A binding site made of β-strands poses a chemical problem: a binder must find hydrogen-bond partners along the backbone while fitting among projecting side chains. On this target, a bacterial thioesterase domain-containing protein, those side chains mixed small hydrophobic groups with long, positively charged lysines and arginines. All structures and outcomes here were computed, not measured.

Target: MERKQIARGHYLFAQANSLAVALIDAPVVLTGSARVRYKRPVQLGERVIAKAVVKVQKGNTYLISVYSYVEQDLVFKGQFIVTVPK

Starting nanobody: QVQLVESGGGSVQAGGSLRLSCVASGDVSSIQVMGWFRQAPGKEREGVAALLRKFGLTYYADSVKGRFTVSLDNAKNTVYLQMNSLKPEDTALYYCAAAVWIDDDTLPAEHYDYWGQGTQVTVSA

Residues are numbered sequentially along each chain, not by an antibody scheme. Each round made substitutions in the nanobody and compared the variant with the parent, the best design up to then.

## Round 1

With S29→T and Q32→W in CDR1, the predicted hold on the target was firmer than the starting design's. Q32 had rested against target R35 alone, whereas W32 also reached S33, A34, Q79 and I81. Position 29 only grazed R35 either way, so the broad indole ring was the likelier source of the gain. Both substitutions were carried forward.

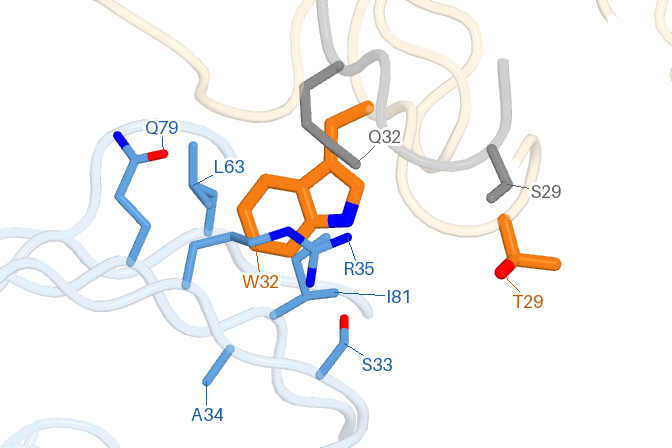
Q32→W and S29→T near target S33, A34, R35, Q79 and I81, with old side chains gray, new ones orange and target residues blue. Only one of the repeated predictions is pictured each time, with dashes for its possible hydrogen bonds; the description keeps to bonds found in a majority of the models.

## Round 2

For K54→A and L57→I in CDR2, with V100→T in CDR3, predicted affinity improved. Each kept its target partner: 54 lay against I81, 57 against K58, and the backbone of 100 hydrogen-bonded to R35. Binder F55 lost contact with I81. These contacts did not explain the gain, though removing a lysine near a positive surface may have helped. This variant became the parent.

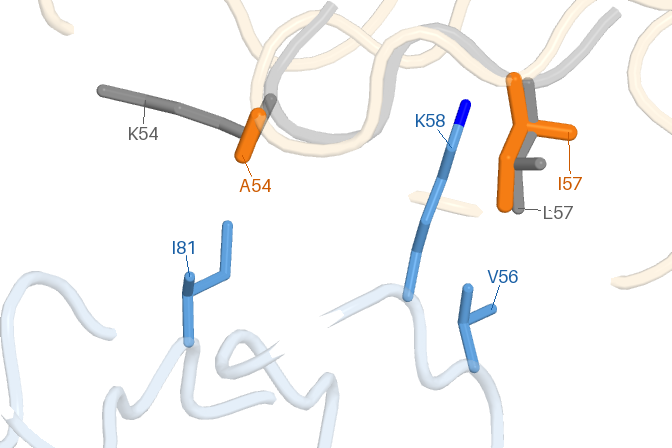
L57→I and K54→A near target V56, K58 and I81.

## Round 3

With S30→D, L52→A and F55→L, the interface was predicted to bind far worse, and no reliable pose emerged. The parent's F55 had lain against target V56, T61, Y62 and L63. Leucine may have covered that patch poorly, but the other substitutions could have contributed.

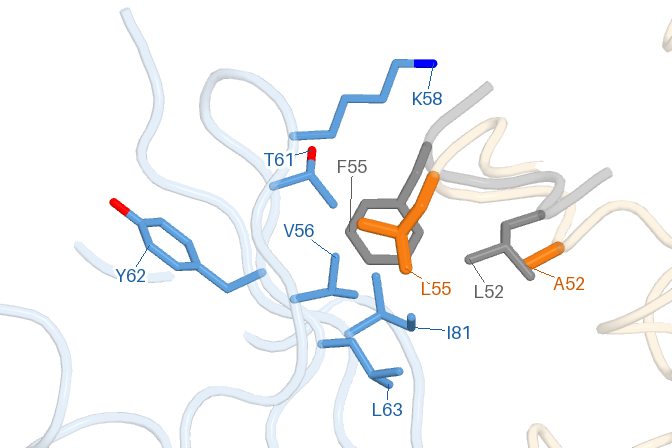
F55→L and L52→A with target V56, T61, Y62 and L63.

## Round 4

Between the parent and a variant carrying T29→W, A54→M, I57→Q and W101→Q, the better predicted binder was the parent, by far. The variant could not be placed with confidence. W101 had spanned target R35, V36, R37, K77, G78 and Q79, a surface glutamine probably could not cover, although its effect was not isolated.

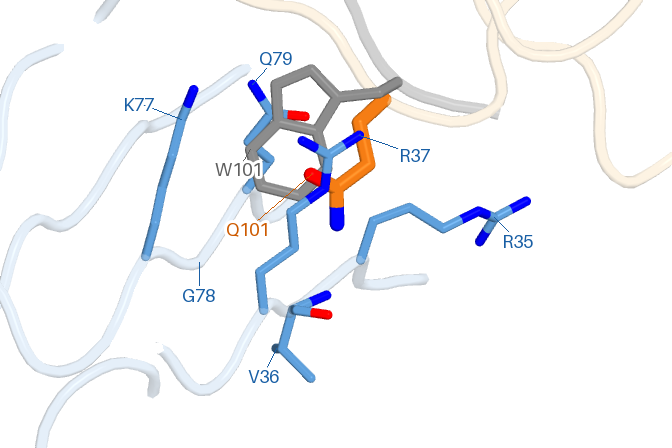
W101→Q with target R35, V36, R37, K77, G78 and Q79.

## Round 5

The predicted affinity conferred by T29→E, I57→W, W101→D and I102→Q trailed far behind the parent's, and the binding geometry was uncertain. Besides W101, the variant gave up I102, which had nestled against target L63. Acids might seem suited to a basic site, but here they apparently could not offset the lost hydrophobic surface.

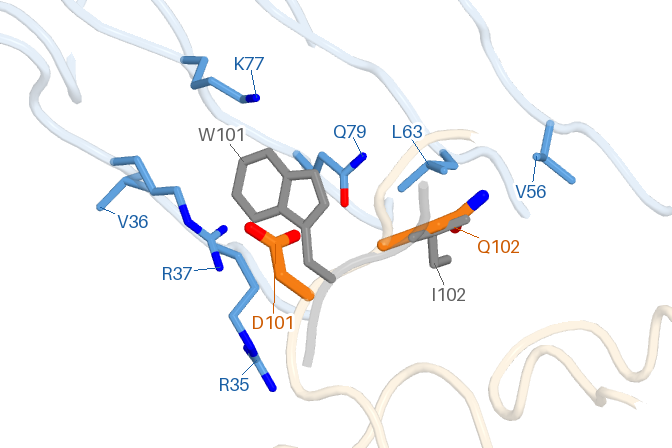
W101→D and I102→Q, laid onto the parent's pose, near target R35, R37, L63, K77 and Q79.

## Round 6

Next came F55→W and T100→I, which greatly diminished predicted binding. W55 kept the phenylalanine's contacts, added packing against target K58 and I81, and hydrogen-bonded to the backbone of T61. I100 kept its backbone bond to R35. However, binder T29 lost its backbone bond to R35, and A54 left I81. The bigger side chains may have displaced their neighbours.

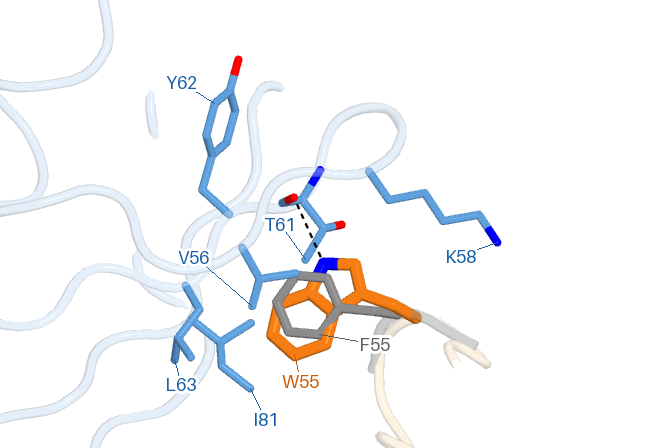
F55→W among target V56, K58, T61, Y62, L63 and I81.

## Round 7

Judged against the parent, the variant with T29→S, S30→Y, M34→L and T106→K had a firmer predicted hold. Y30 preserved the backbone hydrogen bond to target R35, S29 lost the one T29 had made, and positions 34 and 106 made no lasting contact before or after. The contacts left the gain unexplained. All four substitutions were carried forward.

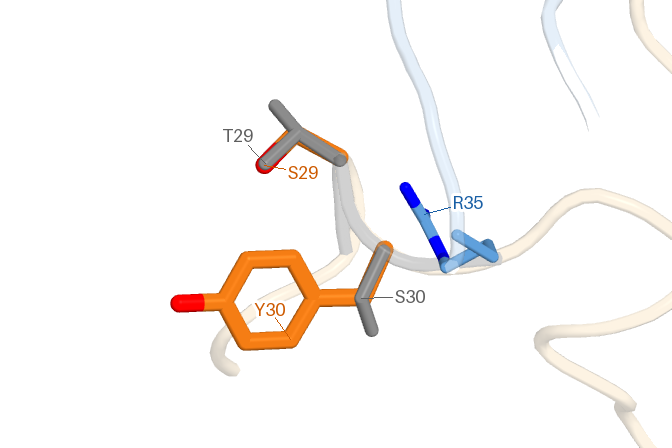
S30→Y and T29→S beside target R35.

## Round 8

After W32→L and T100→V, predicted affinity fell steeply. L32 retained only target R35, abandoning S33, A34, Q79 and I81, which suggested that hydrophobicity without reach was insufficient. V100 also lost the backbone bond to R35, while binder S29 gained one.

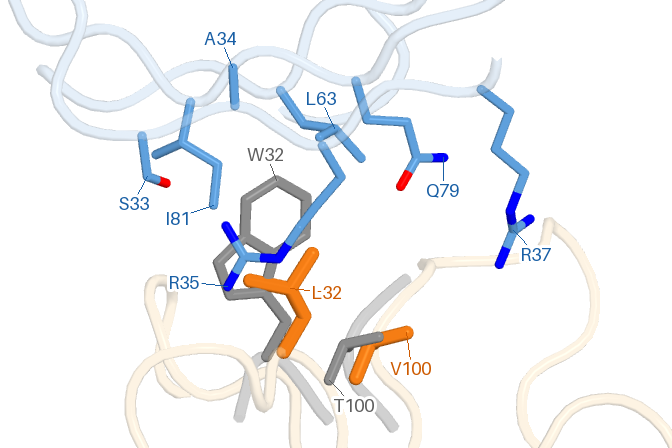
W32→L and T100→V near target S33, A34, R35, R37, Q79 and I81.

## Round 9

For F55→H with W101→Y, the modelled interface bound far worse and had no dependable geometry. Both positions stayed aromatic, but histidine is smaller and more polar than phenylalanine, and tyrosine offers less ring surface than tryptophan. Aromatic character alone seemed insufficient for at least one of them.

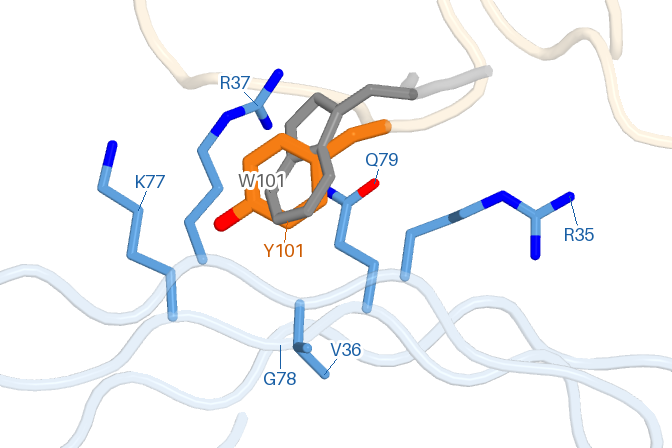
W101→Y with target R35, V36, R37, K77, G78 and Q79.

## Round 10

Of the parent and the variant with I31→K and A54→E, the predictions strongly preferred the parent. K31 lost the isoleucine's light touch on target R35, while E54 still lay against I81. Putting a positive charge near arginine, or a carboxylate against a hydrophobic side chain, could have been costly.

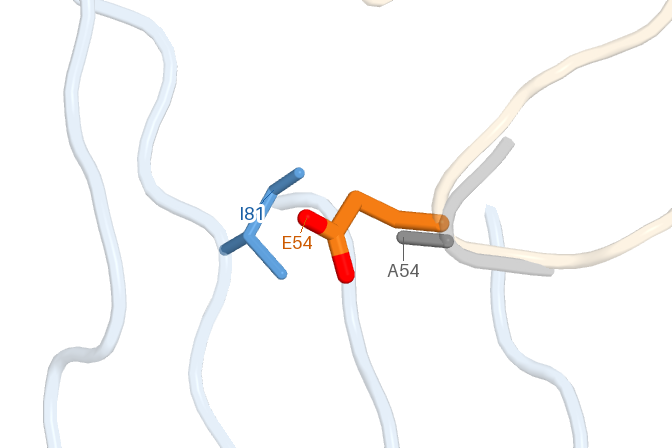
A54→E beside target I81.

## Round 11

The affinity expected from A54→V and W101→K trailed the parent's. V54 maintained contact with target I81, but K101 merely brushed Q79, giving up the tryptophan's broad footprint. That loss, with possible repulsion from the basic surface, was the likely cause. Why the penalty was milder than in other rounds replacing W101 was unclear.

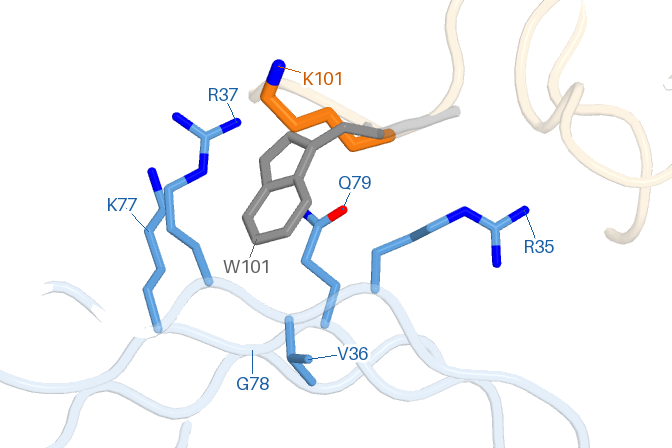
W101→K with target R35, V36, R37, K77, G78 and Q79.

## Round 12

Y30→M and I31→A left predicted binding essentially unaffected. M30 lost the backbone bond to target R35 and A31 made no lasting contact, but binder S29 picked up a backbone bond to R35, perhaps compensating. The parent was kept.

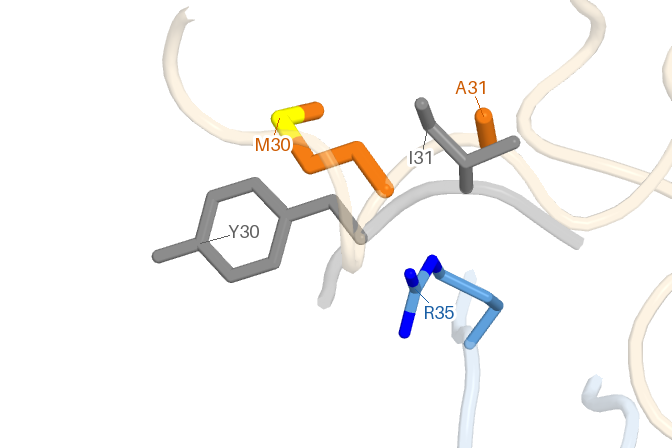
Y30→M and I31→A beside target R35.

## Round 13

With G56→I, W101→F and I102→K, the predicted hold was far looser, and no trustworthy pose was found. The variant shrank the ring at 101, put a charge where I102 had met target L63, and added bulk at a glycine skimming K58. Any of these could have been responsible.

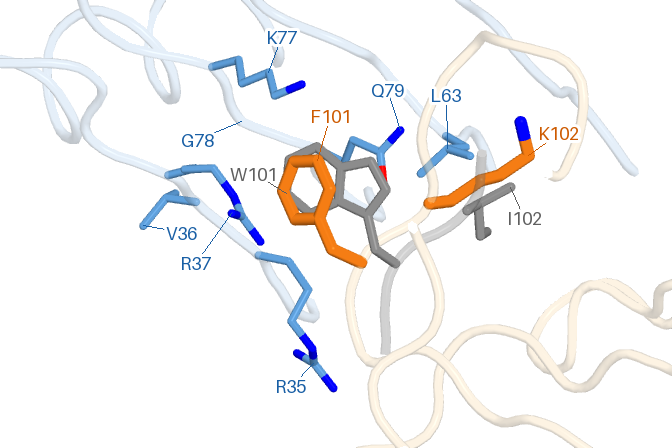
W101→F and I102→K near target R35, R37, L63, K77 and Q79.

## Round 14

Under W32→Q and D104→Q, predicted affinity dropped sharply. Q32 again rested only on target R35, and neutral Q104 lost the aspartate's salt bridge to target K55. Both packing and charge pairing were sacrificed, so their costs could not be separated.

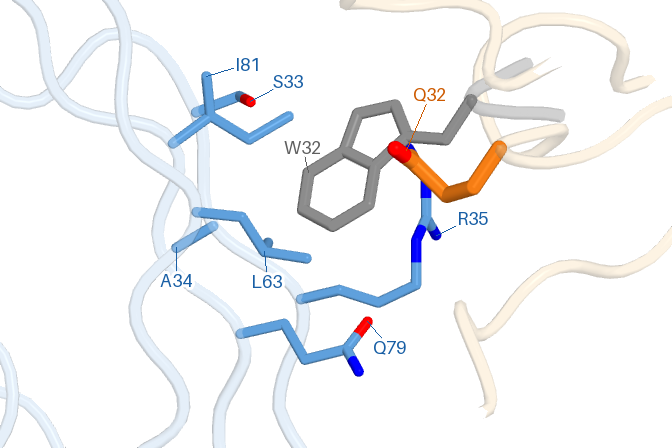
W32→Q near target S33, A34, R35, Q79 and I81.

## Round 15

With A54→G and G56→E, the interface was predicted to bind far worse. G54 lost contact with target I81, and E56, like the glycine before it, only skimmed K58, forming no salt bridge. Binder Y30 gained packing against R35. Moving a glycine within CDR2 may also have altered the loop's preferred shape.

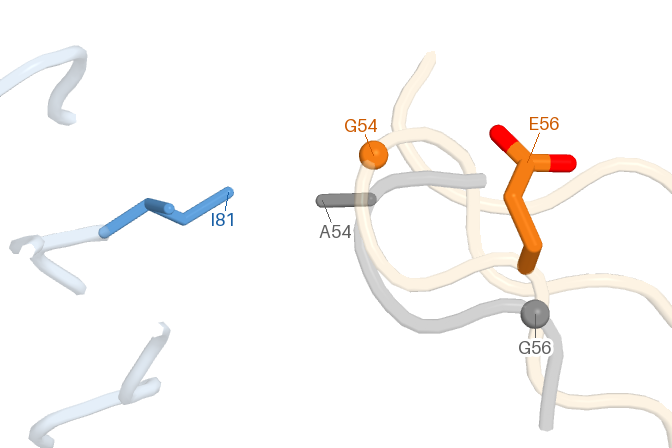
A54→G and G56→E with target I81.

## Round 16

Set against a variant with F55→Y, G56→T, T100→S and I102→F, the parent was much the better predicted binder. The variant's placement was unresolved. A hydroxyl added at 55, or a ring replacing I102, may have fitted poorly around target L63, but no single cause could be assigned.

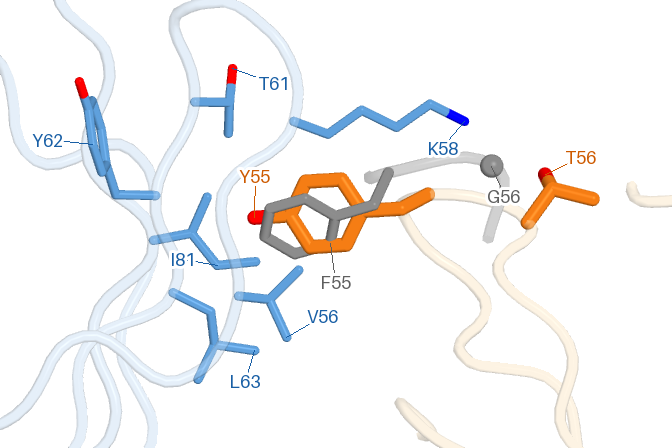
F55→Y and G56→T near target V56, K58, T61, Y62 and L63.

## Round 17

The computed affinity with F55→I and W101→A fell far short of the parent's, again without a credible pose. Both rings had spread across several target residues, and smaller aliphatic groups presumably left those surfaces uncovered.

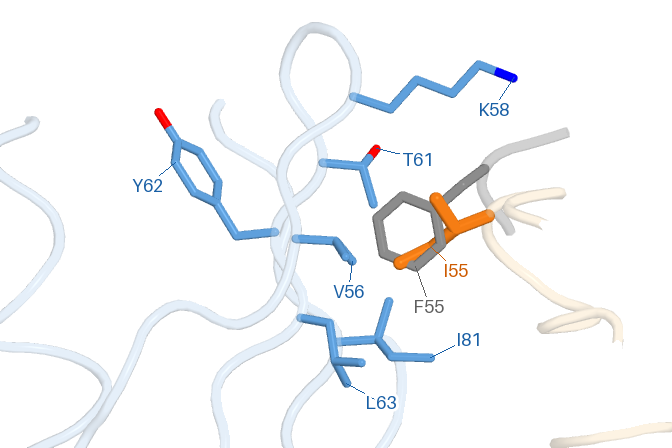
F55→I with target V56, T61, Y62 and L63.

## The final design and the site

The best design was the round 7 variant, which differed from the start by S30→Y, Q32→W, M34→L, K54→A, L57→I, V100→T and T106→K. It was predicted to bind far better than the start, with moderate confidence in the modelled interface.

Final nanobody: QVQLVESGGGSVQAGGSLRLSCVASGDVSYIWVLGWFRQAPGKEREGVAALLRAFGITYYADSVKGRFTVSLDNAKNTVYLQMNSLKPEDTALYYCAAATWIDDDKLPAEHYDYWGQGTQVTVSA

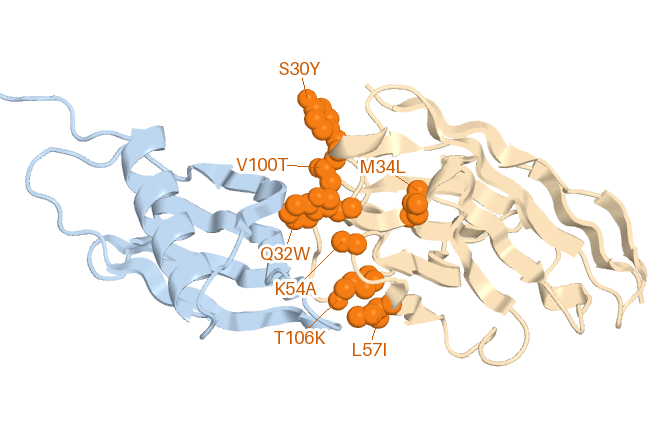
The final complex, with the target pale blue, the binder pale orange and side chains that differ from the start as orange spheres.

The predictions favored three aromatic anchors on the binder: W32 over target S33–R35, Q79 and I81; F55 against V56 and T61–L63; and W101 across R35–R37 and K77–Q79. Around them, they favored a small alanine at 54 against target I81, isoleucines at 57 and 102 against K58 and L63, and an acidic D104 paired with K55. Backbone hydrogen bonds joined binder positions 30 and 100 to target R35, 55 to K58, and 102 to Q79. Positions 29 and 30 tolerated varied side chains.

The predictions disfavored variants that replaced any anchor, even with another aromatic, or that replaced G56, I102 or D104. Adding acids never came with a gain, despite the site's positive charge. Because substitutions always came in groups, these preferences remained inferences, but they pointed to broad, well-fitted packing supported by backbone hydrogen bonds and a well-placed salt bridge.